# Interface edits in a minibinder against a Solanum GRF-type domain-containing protein

The target was a GRF-type domain-containing protein from Solanum.

Target sequence: MDEHDSMINAEVRCKHGILLQMQTSWSDRNPGRRFWSCPHYEATNCNFFRWRDKERVDERSRFILLKLVNRIKELEEKYERVKMQLEQLDNFNIEQSKQEKIPLDESESL

Starting binder sequence: EEEEEEEEELEEEVERDIEEFERLARELIRQGVSSREAFRIFAQMLLEKIIELLEQGNVSDENIERVMERFLEALEAVMEVLLS

This is the structural model for those sequences.
Amino acid sequence: MDEHDSMINAEVRCKHGILLQMQTSWSDRNPGRRFWSCPHYEATNCNFFRWRDKERVDERSRFILLKLVNRIKELEEKYERVKMQLEQLDNFNIEQSKQEKIPLDESESL
Amino acid sequence: EEEEEEEEELEEEVERDIEEFERLARELIRQGVSSREAFRIFAQMLLEKIIELLEQGNVSDENIERVMERFLEALEAVMEVLLS
């Protein structure tokens, strides 16, 4: 049980004492590389960051993981586009339903 | 012959994983989890699965990419259900 195993189980805290959860990088340079970072930057202005893995994944793994990450990003973009279209359709149906019910004047008293 | 046995074992593992993936998808839908959260959960699971196969070292690049494609197809199918 050497440095690698010890790092896997280590408790890591940011500058403010908050226990951090280990994360896995999705970046182009370090896909699959494990790290800790503070999620509370906006509230505490904390920029804590520490790699768990001393090195990037090997080139074979990086190539495969980048393919995966790019495919997932494409699906996420597709999802966001479809969701926006559905929200626009829902807004249209909501307005149509209002027109079919008893319409009320807005509170402007005019 | 040895390659055929390894491919069959991987295919069986992947089939079980896909079934578990689809079961989880139905459960998340039943619980009312948002589509965005569900997508991120599944994307993370896929990433960790591929990392697992890479760390094992006994799965060829070609087979890892096949597993990746199988899971991506499953993810896309779940997304279509969540958005419908």
């Amino acid at each position: 049980m050497d440095e690698h195993d010890s790092m896997i189980n280590a408790e890591v805290r940011c500058k403010h004492g908050i226990l951090l959860q280990m994360q896995t990088s999705w970046s182009d340079r370090n896909p699959g590389r494990r790290f800790w970072s503070c999620p509370h930057y906006e509230a505490t202005n904390c920029n804590f960051f520490r790699w768990r893995d001393k090195e990037r994944v090997d080139e074979r793994s990086r190539f495969i993981l980048l393919k995966l990450v790019n495919r997932i990003k494409e699906l996420e973009e597709k999802y966001e586009r479809v969701k926006m279209q559905l929200e626009q359709l829902d807004n249209f149906n909501i307005e149509q339903s209002k027109q079919e019910k008893i319409p009320l004047d807005e509170s402007e008293s005019l | 012959e040895e390659e055929e046995e390894e491919e069959e074992e991987l295919e069986e593992e992947v089939e079980r994983d896909i079934e578990e993936f689809e079961r989880l998808a139905r459960e998340l839908i039943r619980q009312g989890v948002s589509s965005r959260e569900a997508f991120r959960i599944f994307a993370q699971m896929l990433l960790e699965k591929i990392i697992e196969l890479l760390e094992q070292g006994n799965v060829s690049d070609e087979n890892i990419e096949r597993v990746m494609e199988r899971f991506l197809e499953a993810l896309e199918a779940v997304m279509e259900v969540l958005l419908s």

All structures and outcomes were computed rather than measured, so every effect on binding is a prediction.

Mutant 1. The binder edits Leu47→Ala + Leu54→Gln replaced two helix 2 leucines, the first resting against target Thr24 and Trp26, the second against target Ser61 and Leu65. The modelled interaction became far weaker than in the starting design, which remained the baseline. No reliable bound arrangement emerged, possibly because too much nonpolar surface had been removed.

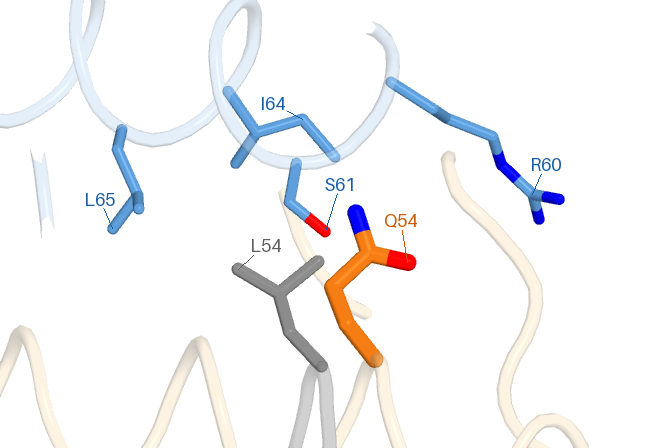
Leu54→Gln is shown with the old side chain in gray, the new one in orange, and target Arg60, Ser61, Ile64 and Leu65 in blue. Dashes in these pictures mark polar contacts in a single prediction; the discussion ignores those that don't recur across predictions.

Mutant 2. Leu54→Gln + Leu72→Trp paired the same glutamine with an edit in helix 3, where Leu72 lay against target Leu68 and Arg71. By the score, this mutant was far inferior. It too could not be placed confidently, casting suspicion on the shared Gln54, although that edit was not isolated.

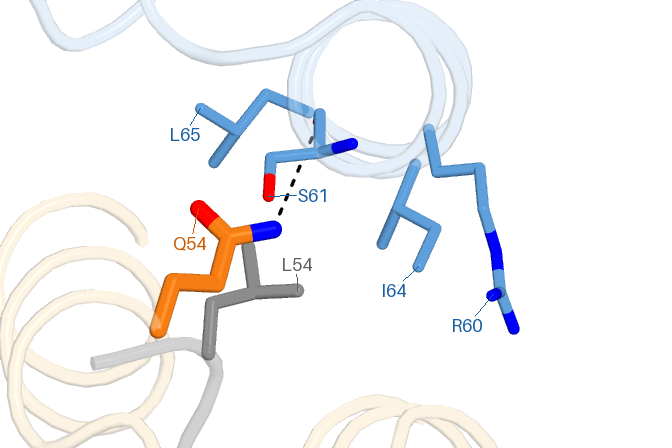
Leu54→Gln is shown beside target Arg60, Ser61, Ile64 and Leu65.

Mutant 3. Before Arg36→Phe + Ala43→Val + Leu47→Val + Leu83→Ala, Arg36 formed a salt bridge with target Glu80. Ala43 touched target Ile72, Leu47 target Thr24 and Trp26, and Leu83 target Tyr79 and Val82. The modelled interaction weakened. Phe36 met target Lys83 and Val43 reached target Trp26, but Val47 lost target Thr24, and binder Glu48 lost its bonds to target Thr24 and Arg34. The new packing probably failed to repay these losses.

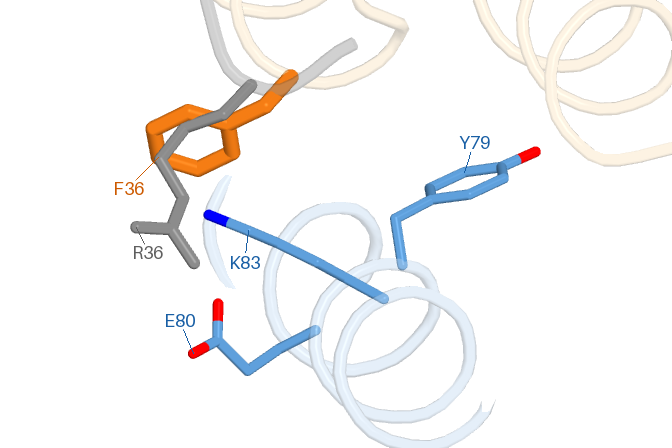
Arg36→Phe appears with target Tyr79, Glu80 and Lys83.

Mutant 4. Arg40→His + Ile51→Ser + Leu54→His + Glu69→Asp came next. Arg40 had no steady partner, Ile51 and Leu54 both covered target Leu65, and Glu69 paired with target Arg71. The result scored far below the baseline. Asp69 kept the pairing, and His40 and His54 hydrogen-bonded to target Glu76 and Ser61, respectively. However, target Leu65 was largely released and binder Val59 lost its backbone hydrogen bond to target Arg60, suggesting that polar side chains suited this nonpolar patch poorly.

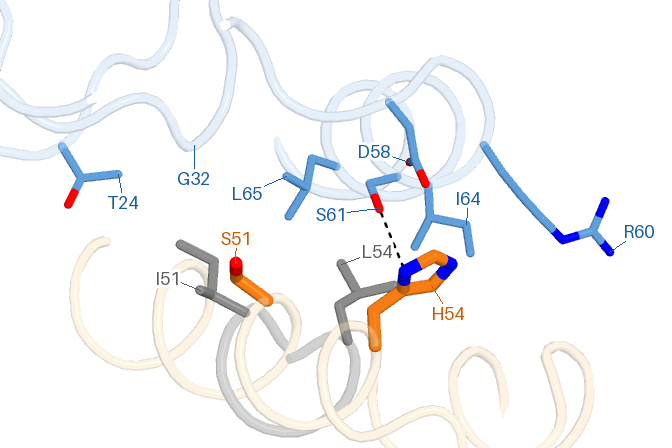
Leu54→His + Ile51→Ser are drawn with target Thr24, Ser61, Ile64 and Leu65.

Mutant 5. Arg36→Glu + Ile51→Val reversed the charge paired with target Glu80 and shortened a side chain touching target Leu65. The modelled interaction grew stronger, and this mutant became the baseline. Glu36 formed a salt bridge with target Lys83 despite the nearby like charge of target Glu80, and Val51 still touched target Leu65, while binder Glu48 lost its bridge to target Arg34. Either the new pairing or the smaller nonpolar side chain may have helped.

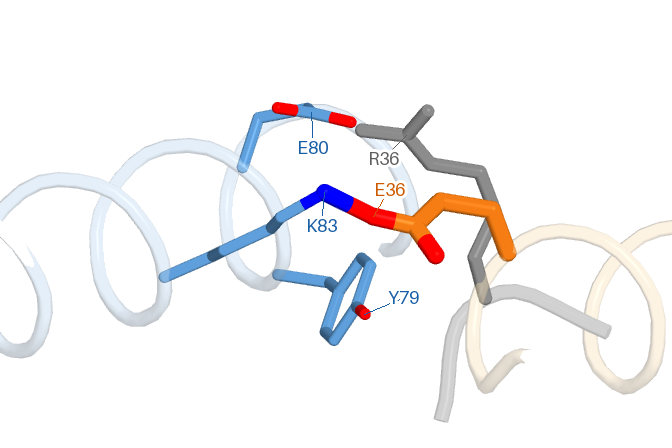
Arg36→Glu is shown near target Tyr79, Glu80 and Lys83.

Mutant 6. Leu47→Ile + Ile50→Leu + Glu65→Pro + Leu75→Asn spanned helices 2 and 3. Leu47 had contacted target Thr24, Trp26 and Leu68; Ile50, target Leu65 and Leu68; Glu65, target Lys67; and Leu75, the target's own Leu75. A much weaker modelled interaction followed. Ile47 shifted toward target Val69 and Ile72, Leu50 kept both partners, and Pro65 had none. Proline probably strained helix 3, while Asn75 placed a polar group against target Ile72.

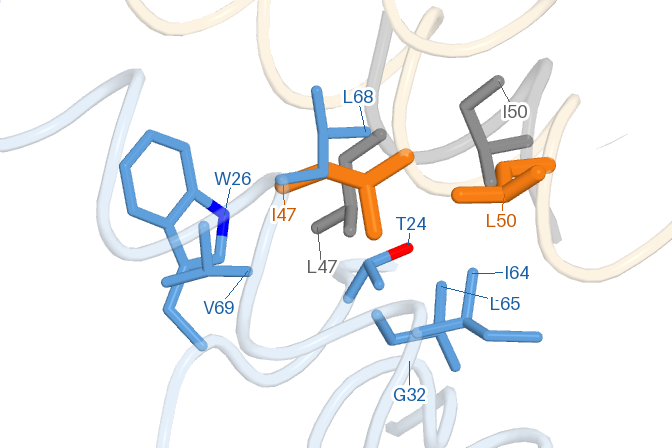
Leu47→Ile + Ile50→Leu appear with target Thr24, Trp26, Leu65, Leu68 and Val69.

Mutant 7. Glu13→Thr + Leu54→Phe altered a helix 1 residue without steady target contact and the leucine on target Ser61 and Leu65. The mutant was inferior by the score. Thr13 remained unengaged, whereas Phe54 kept both partners and added target Ile64. The contacts did not explain the decline, though the ring may have fitted less comfortably than leucine.

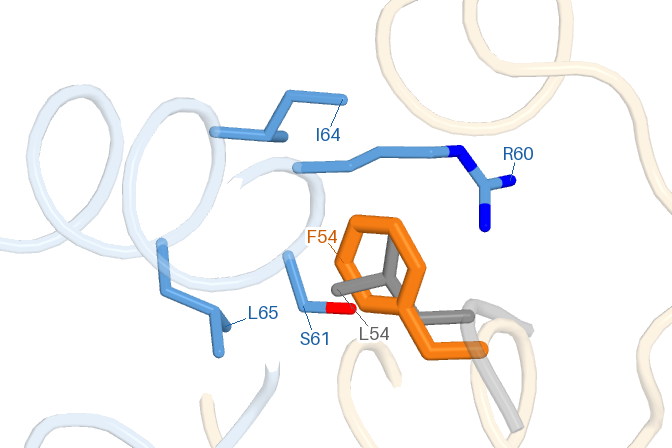
Leu54→Phe is drawn among target Arg60, Ser61, Ile64 and Leu65.

Mutant 8. Glu48→Met + Glu65→Met removed one carboxylate that grazed target Thr24 and another that paired with target Lys67. This weakened the modelled interaction. Met48 only brushed target Met22 and Thr24, and Met65 settled on target Ile64. Binder Gln44 also lost its hydrogen bond to target Trp26, a plausible source of the cost.

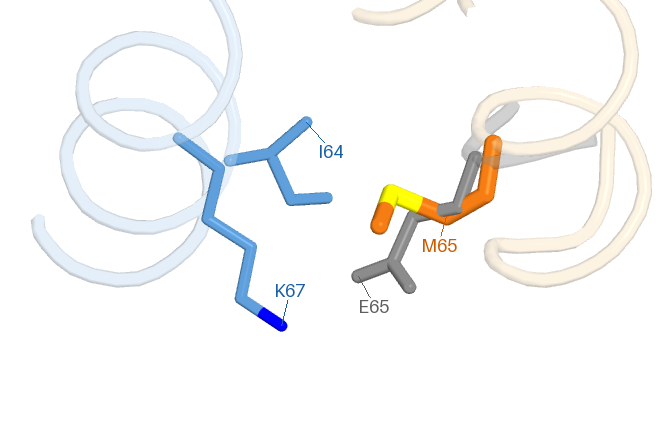
Glu65→Met is shown with target Ile64 and Lys67.

Mutant 9. Glu65→Leu + Leu83→Tyr changed the partner of target Lys67 and the leucine near the end of helix 3 that met target Tyr79 and Val82. The score was essentially unchanged, and the baseline stayed. Tyr83 preserved those contacts, while Leu65 only skimmed target Ile64 and Lys67, suggesting that the salt bridge there was dispensable.

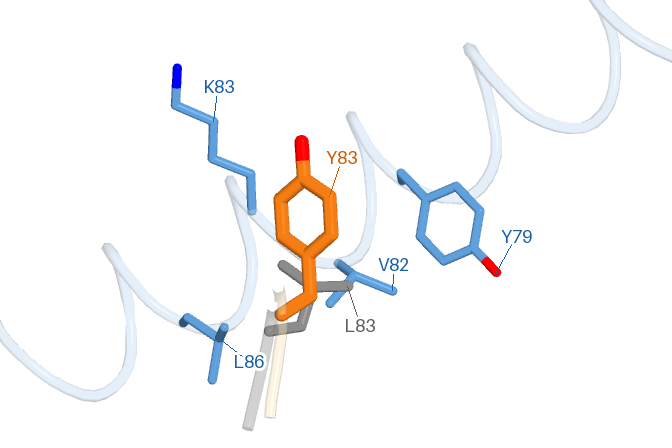
Leu83→Tyr appears beside target Tyr79, Val82, Lys83 and Leu86.

Mutant 10. The edits were Val51→Glu + Glu52→Asn + Asp61→Gly + Glu76→Asp. Val51 had touched target Leu65, Glu52 nothing consistently, Asp61 target Arg60 and Ile64, and Glu76 target Leu75. The combination proved far inferior by the score. Glu51 lay against target Gly32, near the like charge of target Asp53, and Gly61 gave up the salt bridge to target Arg60. Although Asp76 paired with target Arg71, binder Phe39, Leu46 and Ile50 each lost nonpolar packing. Repulsion and a loosened core probably both contributed.

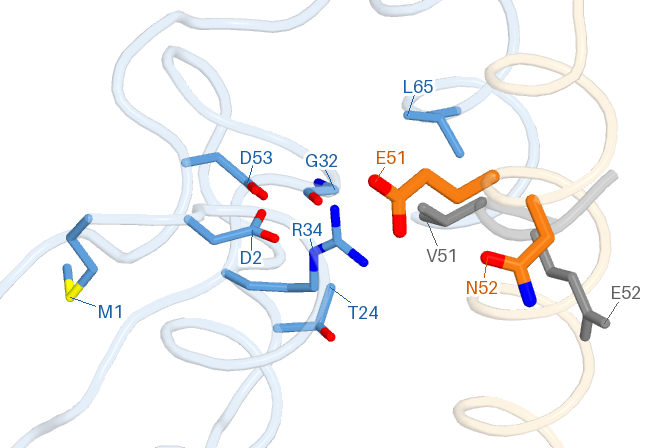
Val51→Glu + Glu52→Asn are shown with target Gly32, Arg34, Asp53 and Leu65.

Mutant 11. Asp17→Asn + Glu36→Pro + Gln44→Leu + Leu72→Phe involved all three helices. Asp17 had no steady partner, Glu36 paired with target Lys83, Gln44 hydrogen-bonded to target Trp26 and the target Thr24 backbone, and Leu72 met target Leu68 and Arg71. The modelled interaction became weaker. Phe72 additionally reached target Ile72 and Leu75, but Pro36 and Leu44 made only glancing contacts, so the lost polar bonds may have outweighed the extra packing.

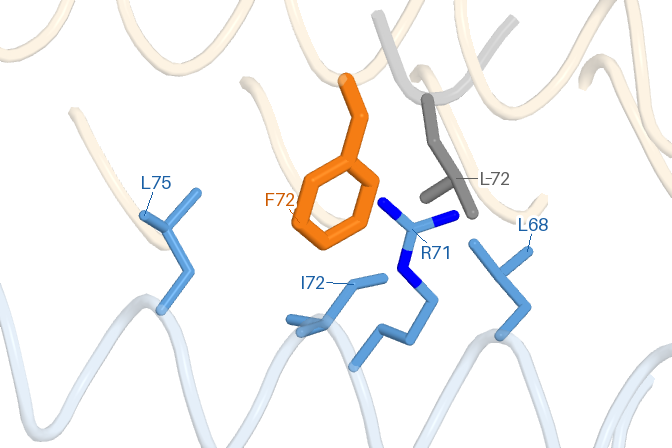
Leu72→Phe is drawn with target Leu68, Arg71, Ile72 and Leu75.

Mutant 12. Leu54→Ala + Glu65→Ala + Leu75→Gln + Leu83→Gln replaced the partner of target Lys67 and leucines touching target Ser61, Leu65, Leu75, Tyr79 and Val82. By the score, the mutant fell far short of the baseline. Its position on the target was uncertain, plausibly because nonpolar contact had been stripped from both ends and the middle of the interface.

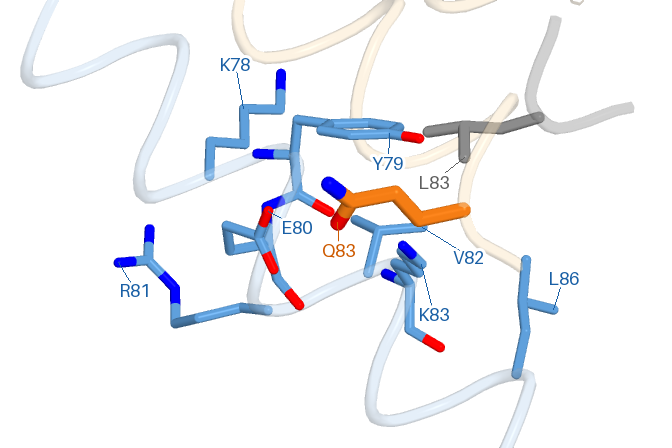
Leu83→Gln, laid onto the baseline's pose, is shown with target Tyr79, Val82, Lys83 and Leu86.

Mutant 13. Glu76→Asp + Glu80→Asp shortened two helix 3 side chains, the first lying on target Leu75 and the second grazing target Lys78. The modelled interaction stayed about as strong, and neither edit was retained. Asp76 kept target Leu75 and paired with target Lys78, while Asp80 had no steady partner. Side-chain length apparently mattered little here.

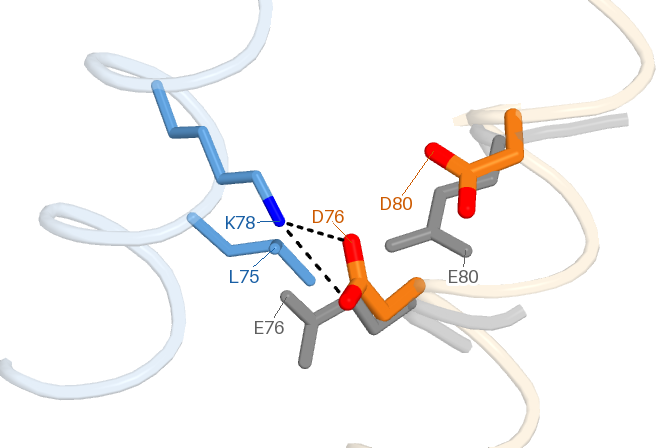
Glu76→Asp + Glu80→Asp appear alongside target Leu75 and Lys78.

Mutant 14. Before Glu13→Ala + Leu46→Ile + Asp61→Thr + Glu69→Tyr, Glu13 was unengaged, Leu46 touched target Leu68, and Asp61 and Glu69 paired with target Arg60 and Arg71, respectively. The mutant scored about level with the baseline, which was kept. Ile46 held the same contact, Thr61 hydrogen-bonded to target Arg60, and Tyr69 brushed target Lys67. New contacts of binder Phe39 with target Tyr79 and binder Glu55 with target Arg52 may have offset the lost salt bridges.

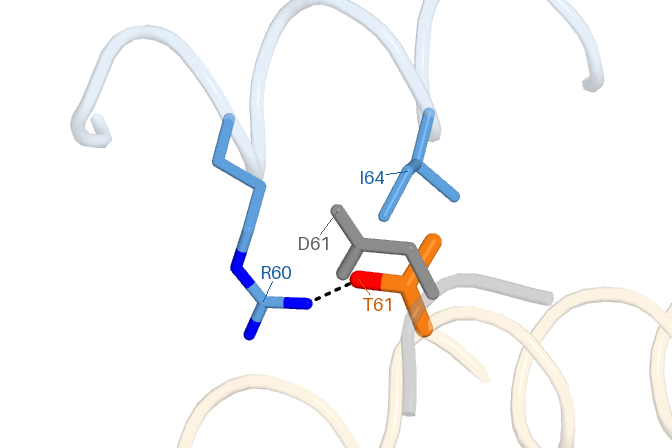
Asp61→Thr is shown beside target Arg60 and Ile64.

Mutant 15. Asp17→Ile + Gln44→Tyr changed an unengaged helix 1 residue and the glutamine bonded to target Thr24 and Trp26. The outcome was a weaker modelled interaction. Tyr44 lay against target Thr24 and kept the backbone hydrogen bond, and binder Glu48 regained target Arg34. The bond to target Trp26 disappeared, however, which may have mattered more.

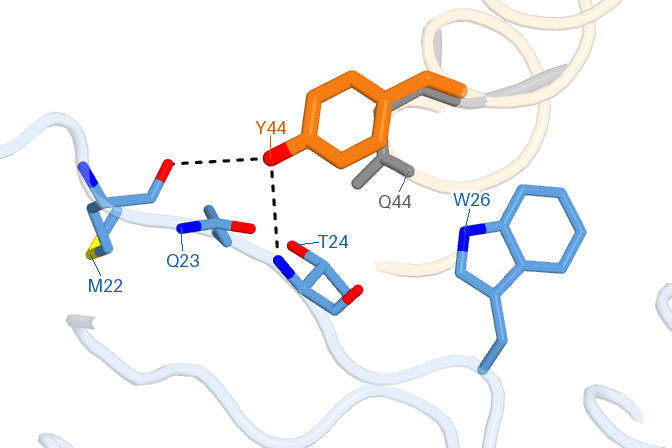
Gln44→Tyr is drawn with target Met22, Gln23, Thr24 and Trp26.

Mutant 16. Glu36→Lys + Gln44→Ala + Glu48→Met + Val51→Ile ran along helix 2, where the old residues' partners included target Lys83, Trp26, Thr24 (lightly) and Leu65, in that order. The modelled interaction weakened greatly. Met48 met target Arg34, and Ile51 added target Gly32 and Arg56. Yet Lys36 formed no salt bridge, Ala44 formed no hydrogen bond, and binder Ile50 left target Leu65, losses that probably dominated.

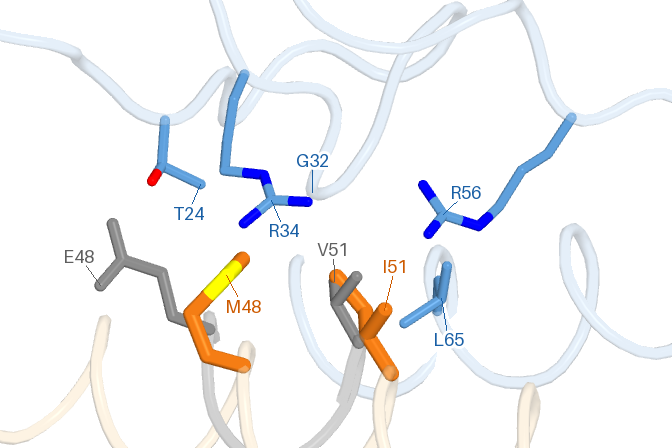
Val51→Ile + Glu48→Met appear with target Thr24, Gly32, Arg34, Arg56 and Leu65.

Mutant 17. The edits were Gln44→Asp + Leu46→Ile + Glu65→Tyr + Glu69→Asp. Gln44 had bonded to target Thr24 and Trp26, Leu46 had touched target Leu68, and the glutamates had paired with target Lys67 and Arg71. Superior by the score, this mutant became the baseline. Asp44 kept the hydrogen bond to target Trp26, Ile46 and Asp69 kept their partners, and Tyr65 lay across target Ile64 and Lys67. Binder Phe39 gained target Tyr79, and binder Glu36 no longer sat close to target Glu80. Added aromatic packing and reduced repulsion may have helped, but no single edit could be credited.

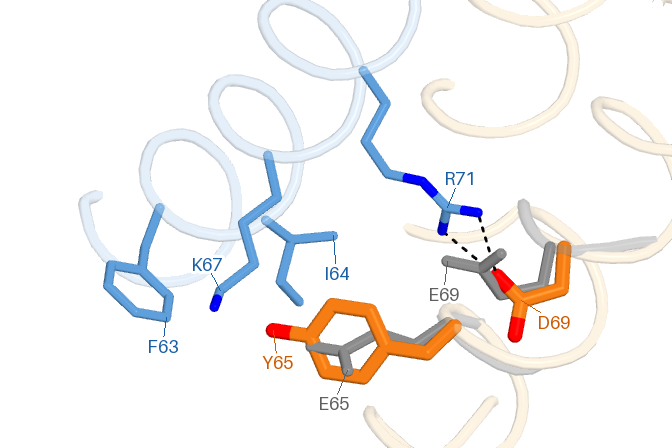
Glu65→Tyr + Glu69→Asp are shown with target Phe63, Ile64, Lys67 and Arg71.

Mutant 17 was the best design overall, carrying Arg36→Glu + Gln44→Asp + Leu46→Ile + Ile51→Val + Glu65→Tyr + Glu69→Asp. It was far superior to the starting design by the score, and its interface was predicted with confidence.

Final binder sequence: EEEEEEEEELEEEVERDIEEFERLARELIRQGVSSEEAFRIFADMILEKIVELLEQGNVSDENIYRVMDRFLEALEAVMEVLLS

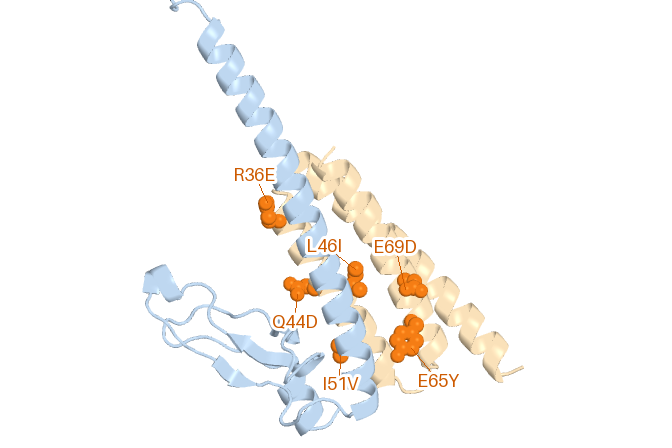
The final complex is shown with the target in pale blue, the binder in pale orange, and side chains differing from the start as orange spheres.

The predictions favored a continuous nonpolar face on binder helices 2 and 3. Aliphatic residues at binder positions 46, 47, 50, 51 and 54 covered target Trp26, Leu65 and Leu68, with leucine preferred among the residues tried at 47 and 54. Binder Phe39, Ala43, Met68, Leu72, Met79 and Leu83 extended this face along target Leu68, Ile72, Leu75, Tyr79 and Val82.

Around that core, the favored binder had an acid at 36 for target Lys83, a compact hydrogen-bond acceptor at 44 for target Trp26, and tyrosine at 65 over target Ile64 and Lys67. Acids at binder positions 61 and 69 paired with target Arg60 and Arg71, although they appeared replaceable. Because edits came in groups, these preferences remained inferences. The predictions disfavored designs with polar residues at binder positions 51, 54 or 75, proline in the interface helices, or extra packing gained at the expense of the hydrogen bond to target Trp26.